# A minibinder against a fungal peptidyl-prolyl isomerase

The binder covered a patch of the peptidyl-prolyl cis-trans isomerase from Agaricomycetes where several strands meet a short helix. Aromatic and aliphatic side chains lined this surface, with charged and polar loops around it. The binder was a helical miniprotein of 66 residues.

Target sequence: MATSEIVILETSLGEIKLELYTQHAPKTTANFKELAKRGYYNGVVFHRIIADFMIQGGDPTGTGRGGTSIYGQKFEDEISPELRFTGAGILAMANSGPNTNGSQFFITLAPTPFLDKKHTIFGRVLNGMRVVQRLGSVATDPQDRPKEDVKIHKARVEDLAS

Starting binder: MSYSFREFRRLYNKLSEKQQEEIQKIVENSDGRITDEELEKIIKIFSERFGVSKDFVDLLRRIFNI

A model of the two together, with the target as the first chain:
């Protein structure tokens, strides 16, 4: 039996509370939770934001080409047929093709059905969607990078042992 | 003028269910990042109904390589 776990992202524009789908994506959620616990995401920018589409972060280099997993290498997708990109506030892994998950993730700002089965969905915004929307509205350059850094100041895990 | 994601969504939603499924299959079956060949197939699907500018192609590249 798996339990839902909560990760809090304390960002430049406020807090985002994420519920993790541990039953649907056990390896992915374990990776994300452990990286948060280790402070791996602390100080990490949202390096790519496309208005009305998604916000992307989780790369400690801030370049879009970095990040690794707790497994020491890229790891397999966890695609569930029950989970689809039906709306805003879906938490999913960025990748560079099948089975290339590391540490980078994105949160949707709208339905993105063309991404179904390409990206592991591993959670959702439980609270703080206004913060996600504010992040999604920052000014960006032609490469979709925020003109002024917005970042995760601290990621932390909440214990739901009750 | 750059295309926005809202404009992409508007056009995508005007495609038939079969065209949308075809795009989803191209994306789903990719062995890696969407290749230039795969992108050309997606562009061709849109071009059956719509004029396709360079700016729209650039947007497709941004959208399908997360």
């Amino acid at each position: 039996m798996a339990t839902s776990e909560i990760v809090i992202l304390e960002t430049s524009l406020g807090e985002i509370k994420l519920e993790l789908y541990t039953q649907h994506a056990p390896k992915t959620t374990a990776n994300f939770k452990e990286l948060a616990k280790r402070g791996y995401y602390n100080g990490v920018v949202f390096h790519r934001i496309i208005a009305d589409f998604m916000i992307q972060g989780g790369d400690p280099t801030g370049t879009g080409r970095g990040g690794t997993s707790i497994y020491g290498q890229k790891f397999e997708d966890e695609i569930s047929p029950e989970l689809r990109f039906t709306g805003a506030g879906i938490l999913a892994m960025a990748n560079s093709g099948p089975n290339t998950n590391g540490s980078q993730f994105f949160i949707t700002l709208a339905p993105t059905p063309f991404l179904d089965k390409k990206h592991t969905i591993f959670g959702r915004v439980l609270n703080g969607m206004r913060v996600v929307q504010r992040l999604g509205s920052v000014a960006t350059d032609p490469q979709d990078r925020p003109k002024e850094d917005v970042k995760i100041h601290k990621a932390r895990v909440e214990d739901l042992a009750s | 003028m750059s295309y926005s994601f809202r404009e992409f969504r508007r056009l995508y939603n005007k495609l038939s269910e079969k065209q949308q499924e075809e795009i989803q299959k191209i994306v789903e079956n990719s062995d890696g990042r969407i290749t230039d060949e795969e992108l050309e197939k997606i562009i061709k699907i849109f071009s059956e109904r719509f004029g396709v500018s360079k700016d729209f192609v650039d947007l497709l590249r941004r959208i399908f390589n997360i």

Nothing was tested at the bench: all structures and effects on binding are model predictions. Each mutant was made from the best design so far, the incumbent, and compared with it.

## The central loop and the C-terminal end

D31K was predicted to strengthen binding and became the incumbent. In the binder's central loop, Asp31 had only grazed the target's Pro98, while the lysine brushed Ser96 and Gly97 as well. The binder's Gln24 also settled against target Pro113. Such light contacts left the benefit of the charge reversal largely unexplained.

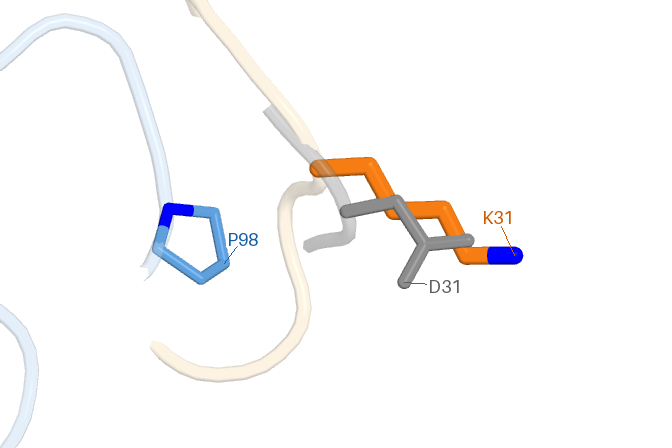
D31K near target Pro98, with the old side chain gray, the new one orange and the target's residues blue. Dashes in these pictures mark polar contacts in a single prediction; the text goes by what most predictions agree on, which may be fewer bonds.

With F5V/Q24V/I63F/I66E, predicted affinity fell sharply, and the mutant was dropped. No reliable pose emerged. In the incumbent, binder Phe5 and Ile63 had rested on target Phe53, Gln24 had hydrogen-bonded to the Pro113 backbone, and Ile66 had lain among Phe53, Ala94, Phe106 and His119. A carboxylate would plausibly be costly in that largely nonpolar pocket, but no single substitution could be blamed.

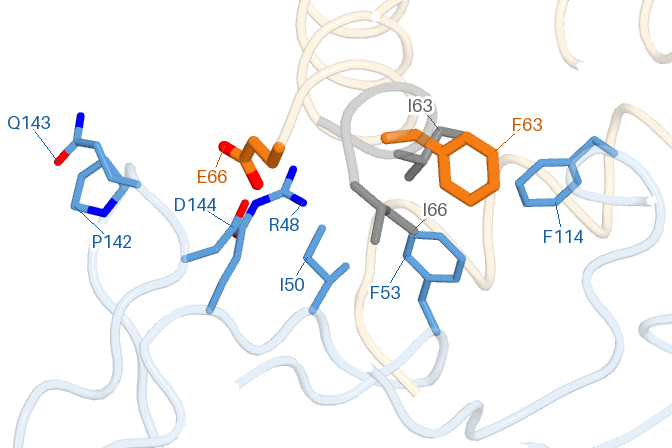
I66E and I63F, laid onto the earlier design's pose, with target Arg48, Ile50, Phe53 and Phe114.

R9K/R62K/F64M/N65G ranked lower and was set aside. Binder Lys62 kept the salt bridge to target Asp144 and added a hydrogen bond to the Pro142 backbone, and Met64 still lay on Phe114. However, Lys9 barely reached Ala110, where arginine had packed, and Gly65 lost the backbone hydrogen bond to Arg48. Either loss may have mattered, as may glycine's flexibility.

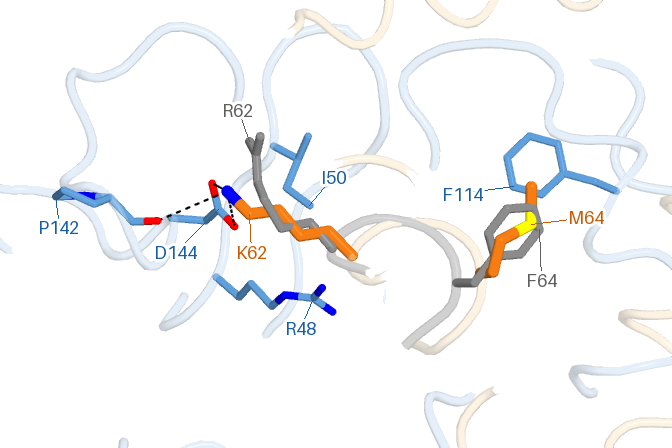
R62K and F64M with target Arg48, Phe114, Pro142 and Asp144.

K31L was predicted to weaken binding, so the binder kept Lys31. Leucine retained only a glancing contact with target Pro98. With so little to pack against, this position may suit a flexible, positively charged side chain better than a hydrophobic or acidic one.

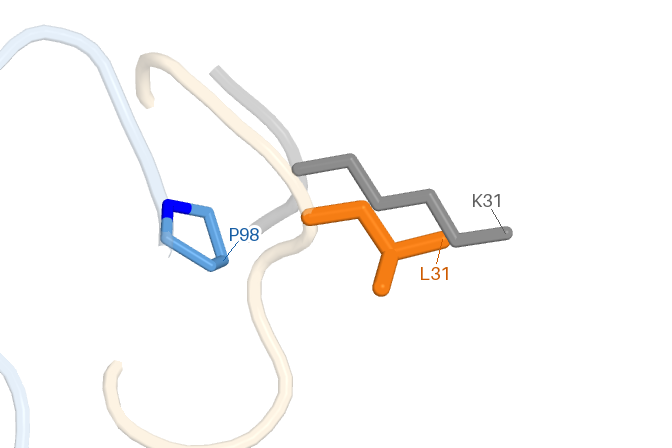
K31L beside target Pro98.

Predicted affinity rose with E28A/I66V, which became the incumbent. Ala28, on the binder's second helix, packed against target Lys117 as glutamate had. Val66 gave up Ala94 and His119 but kept Phe53, Phe106 and the backbone hydrogen bond to Asn95. The pocket apparently did not need the longer isoleucine, though the contacts did not reveal which substitution helped.

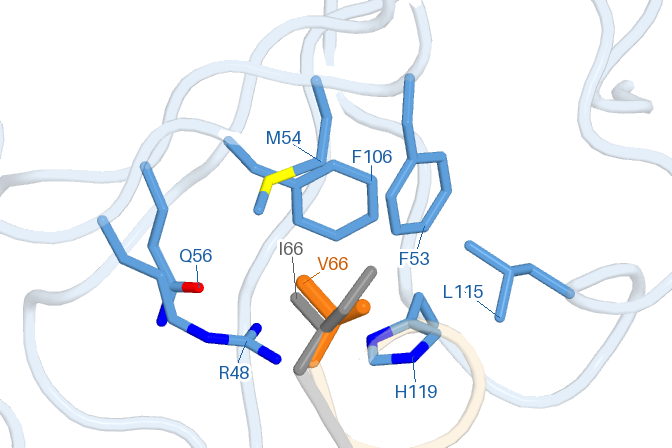
I66V among target Phe53, Met54, Phe106 and His119.

## The aromatic patch and its edges

F5L/V66D was predicted to destabilize the complex severely and was rejected. Binder Leu5 still met target Asp52 and Phe53 but no longer Phe114. Asp66 formed a salt bridge with Lys118 and lost the valine's contacts with Phe53, Phe106 and Asn95. Binder Arg9 found new backbone hydrogen bonds at Asp52 and Pro111, yet these polar gains seemed a poor exchange for the nonpolar packing.

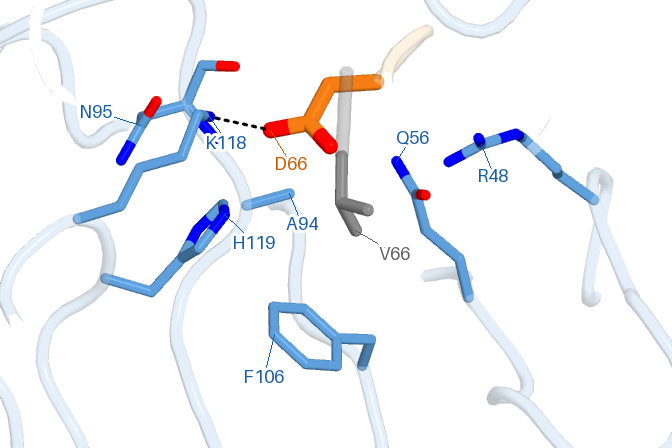
V66D with target Asn95, Phe106, Lys118 and His119.

F5Q/F8N ranked far lower and was also discarded. It yielded no dependable pose. Both phenylalanines, on the binder's first helix, had lain against target Phe114, and Phe5 had also met Asp52 and Phe53. Polar amides probably could not cover this aromatic surface as the rings had.

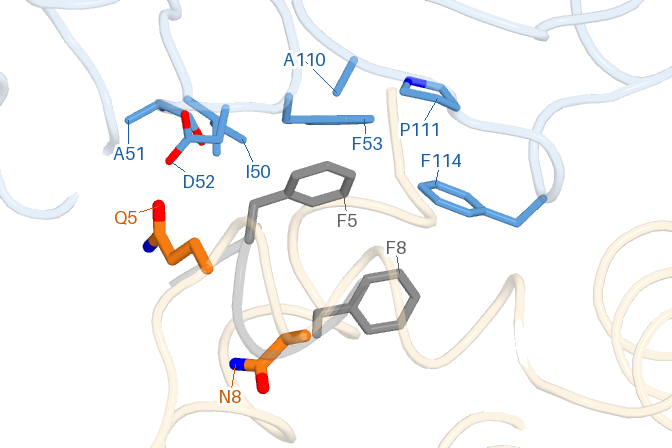
F5Q and F8N with target Asp52, Phe53 and Phe114.

Q24K left predicted affinity about the same, and the binder kept Gln24. Glutamine had hydrogen-bonded to the backbone of target Pro113 and packed on Pro113 and Phe114. Lysine stayed against Pro113 and formed a salt bridge with Asp116 instead, apparently an even trade.

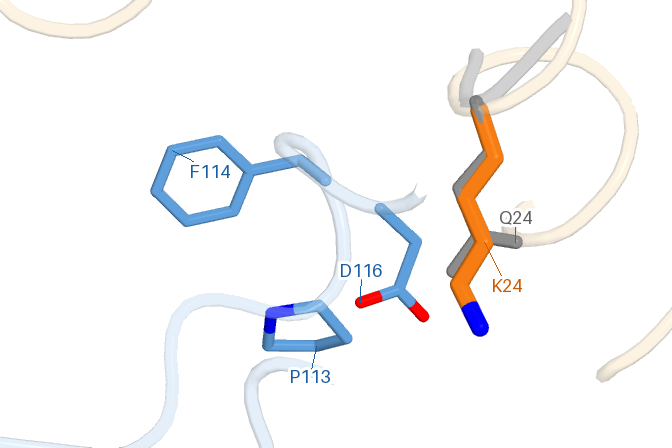
Q24K with target Pro113, Phe114 and Asp116.

I63W was predicted to weaken binding greatly and was not kept. Ile63, on the binder's fourth helix, had touched both Phe53 and Phe114 of the target. Tryptophan reached Ile50 and Phe53 but lost Phe114. The indole was probably too bulky to sit between the rings, so a larger hydrophobic side chain was no advantage here.

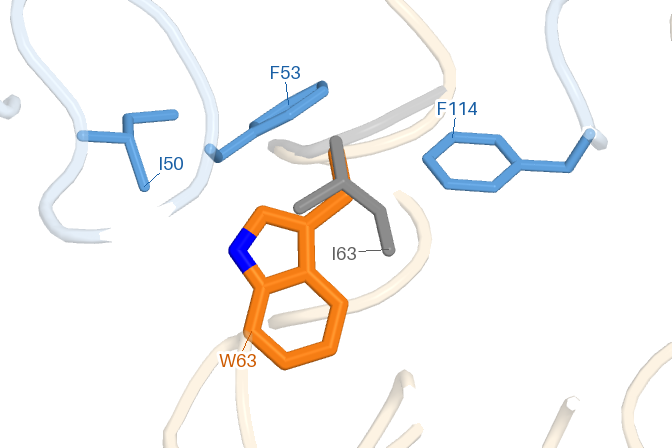
I63W with target Ile50, Phe53 and Phe114.

R6K/R9Q/I63L/F64M was predicted to stabilize the complex and took over as incumbent. Binder Leu63 reached target Ile50 while holding both Phe53 and Phe114, Met64 stayed on Phe114, and Tyr12 gained Pro113. Lys6 packed on Asp52 without arginine's salt bridge, and Gln9 only skimmed Ala110 and Pro111. Leucine's fit was an attractive explanation, but the four substitutions shared the credit.

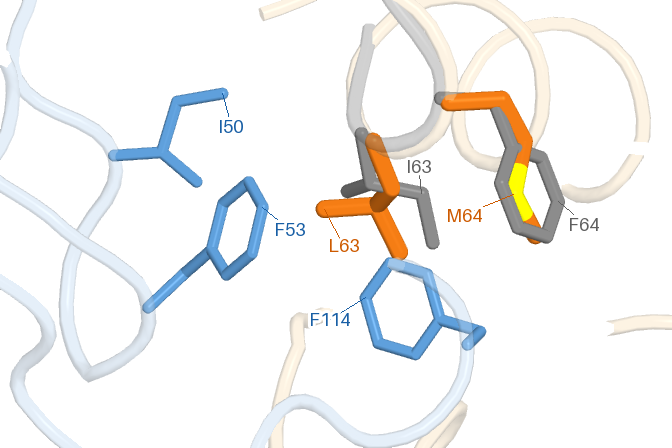
I63L and F64M with target Ile50, Phe53 and Phe114.

Predicted affinity fell with M64D, and the binder retained Met64. Aspartate left target Phe114 for a salt bridge with Lys118. Binder Gly32 also gained a backbone hydrogen bond to Lys118, and Val66 reached Met54 and His119, but the mutant still lost ground. Nonpolar cover for Phe114 appeared to be worth more than the ion pair.

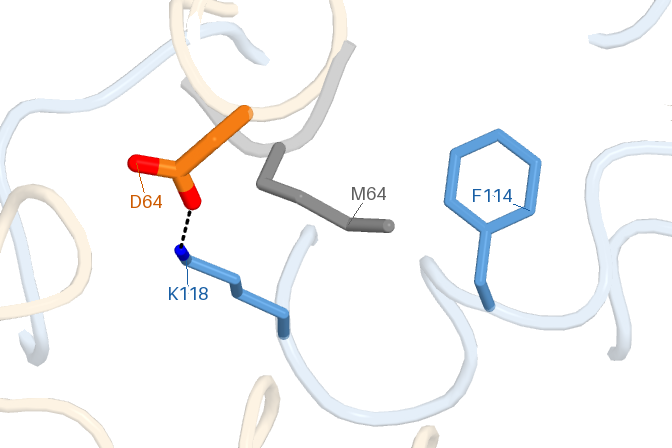
M64D with target Phe114 and Lys118.

## The third helix and the interface rim

I43Y ranked higher and was carried forward. Neither isoleucine nor tyrosine at this position on the binder's third helix made steady contact with the target, so the interface offered no explanation. An effect on the binder's own fold was possible.

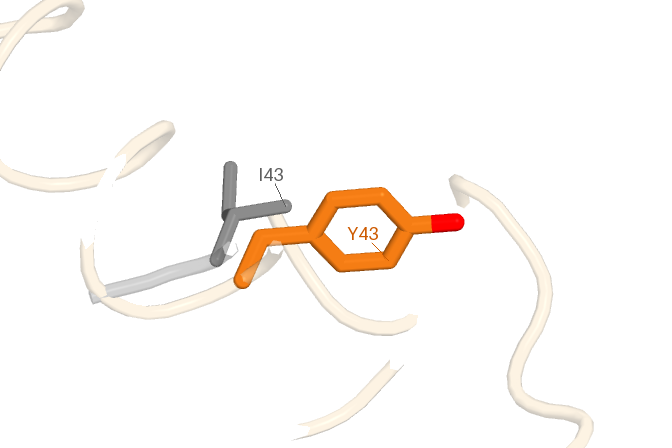
I43Y, with no target residue close enough to be drawn.

K6I/Q9N/Q24M/V66A brought a large fall in predicted affinity and was abandoned. Binder Ile6 still packed on target Asp52, and Asn9 just reached Pro111. Met24 lay on Pro113 and Phe114 but could not make glutamine's hydrogen bond. Ala66 kept Asn95 and Phe106 while losing Phe53. An underfilled pocket may have contributed, although the other substitutions prevented a firm conclusion.

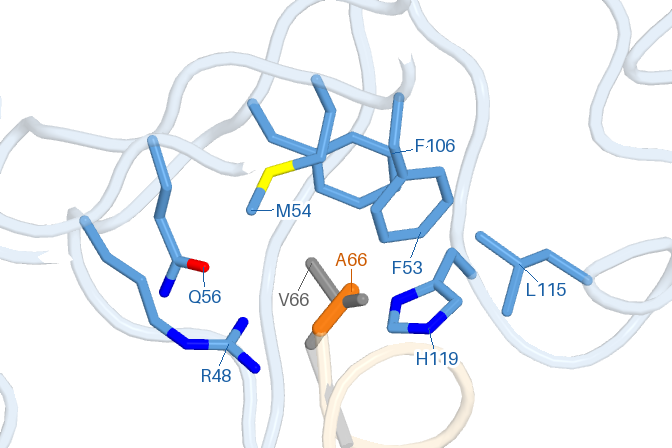
V66A among target Phe53, Met54, Phe106 and His119.

S30T made no appreciable difference to predicted binding and was not adopted. Serine in the binder's central loop had brushed target Pro98, and threonine brushed Lys118 too. The extra methyl group seemed to find little to grip.

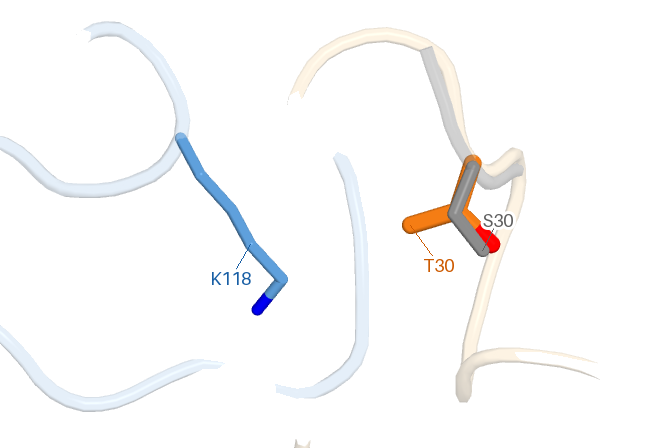
S30T near target Lys118.

Q24K, tried on the newer incumbent, again ranked about level, so Gln24 stayed. The binder's lysine once more exchanged the Pro113 hydrogen bond and Phe114 contact for a salt bridge to target Asp116. This edge of the site appeared to accept either polar arrangement.

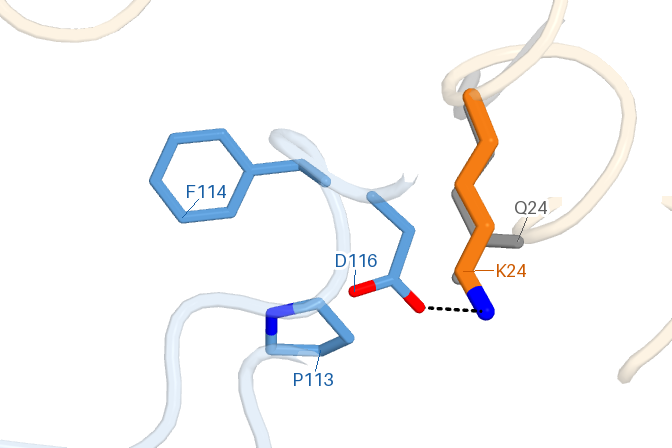
Q24K with target Pro113, Phe114 and Asp116.

Predicted affinity held steady with R33Q, which was not retained. Both side chains at this binder loop position made only faint contact with target Ser96, suggesting that the arginine's charge contributed little.

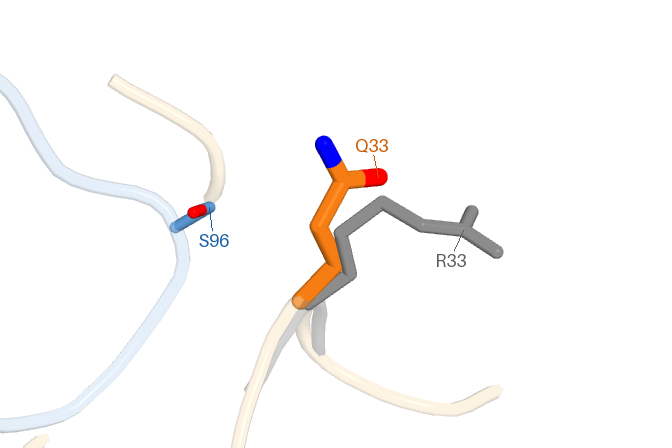
R33Q near target Ser96.

## The acidic flank and the first helix

K6R ranked alongside the incumbent, which kept Lys6. Restoring the binder's original arginine brought back the salt bridge with target Asp52, where lysine had simply packed. Competition from water may have limited the value of that ion pair.

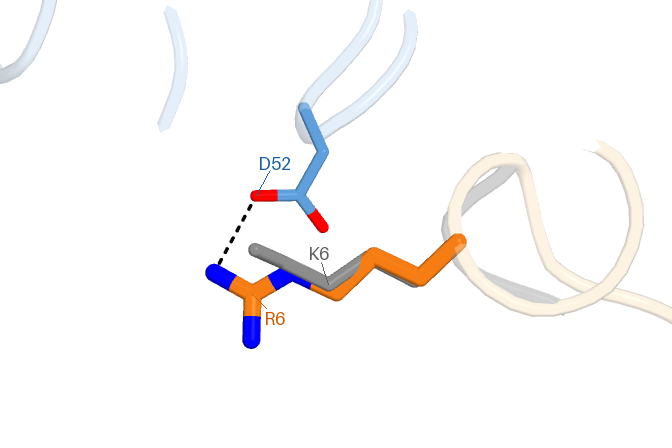
K6R beside target Asp52.

R62K was likewise predicted to leave binding essentially unchanged, and Arg62 remained. The binder's lysine preserved the salt bridge to target Asp144 and the backbone hydrogen bond to Arg48, and also packed against Asp144. Either basic residue seemed adequate, which suggested that the earlier setback with R9K/R62K/F64M/N65G had other causes.

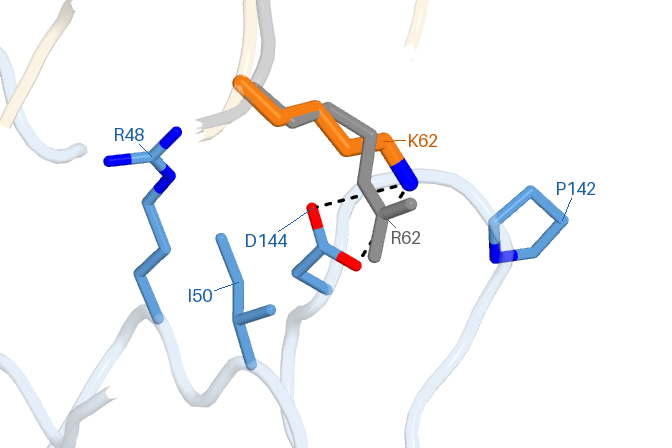
R62K with target Arg48 and Asp144.

F5M/F8A/Y12Q/N65A was predicted to destabilize the complex substantially and was rejected. Binder Met5 kept target Asp52, Phe53 and Phe114 but lost Ala110, and Ala65 preserved the backbone hydrogen bond to Arg48. Ala8 and Gln12 made no steady contact, whereas Phe8 had covered Phe114 and Tyr12 had covered both Pro113 and Phe114. Binder Gln24 also lost Pro113, as Val27 and Ser30 formed backbone hydrogen bonds to Lys118. Stripping the first helix of its interface aromatics was the likeliest cause, though no substitution was isolated.

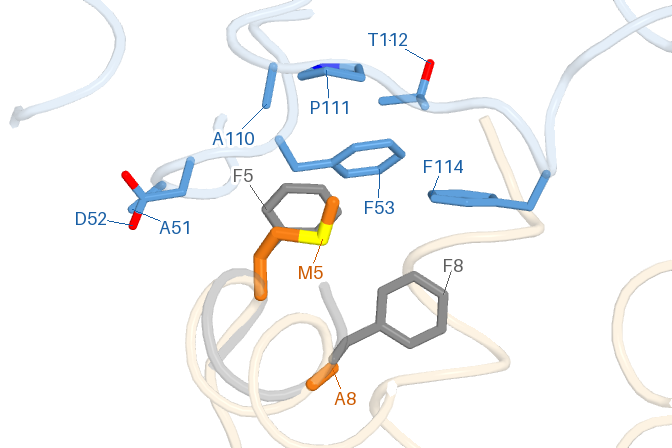
F5M and F8A with target Asp52, Phe53, Ala110 and Phe114.

## What the target wants from a binder

The best design was the incumbent established by I43Y, carrying R6K/R9Q/E28A/D31K/I43Y/I63L/F64M/I66V. It ranked far higher than the start, and its interface was predicted with confidence.

Final binder: MSYSFKEFQRLYNKLSEKQQEEIQKIVANSKGRITDEELEKIYKIFSERFGVSKDFVDLLRRLMNV

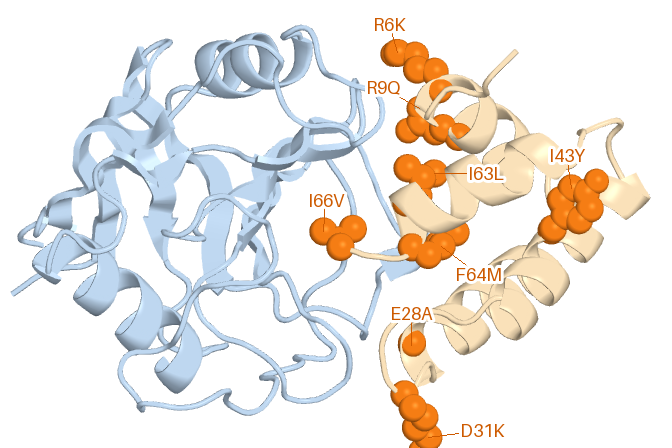
The whole final complex, with the target pale blue, the binder pale orange and the side chains that differ from the start as orange spheres.

The predictions favored nonpolar cover for the target's Phe53, Pro113 and Phe114. Binder Phe5, Phe8 and Tyr12 supplied it from the first helix, and every mutant that replaced any of them ranked far lower, although always with several substitutions at once. From the fourth helix, position 63 suited leucine or isoleucine, and position 64 methionine or phenylalanine. Position 66 favored a branched aliphatic residue, valine or isoleucine, against target Phe53 and Phe106, with its backbone bonded to Asn95.

Around that core, the models accepted arginine or lysine at binder position 6 facing target Asp52 and at position 62 facing Asp144, and glutamine or lysine at position 24 beside Pro113. Backbone hydrogen bonds from binder positions 62 and 65 held target Arg48. Lys31 and Tyr43 were each favored in the binder, for reasons the contacts did not establish.

The predictions argued against tryptophan at binder position 63, aspartate at 64 and leucine at 31, and less directly against an acidic or very small residue at 66. Trading packing on the target's aromatic rings for a salt bridge to Lys118 was never predicted to pay.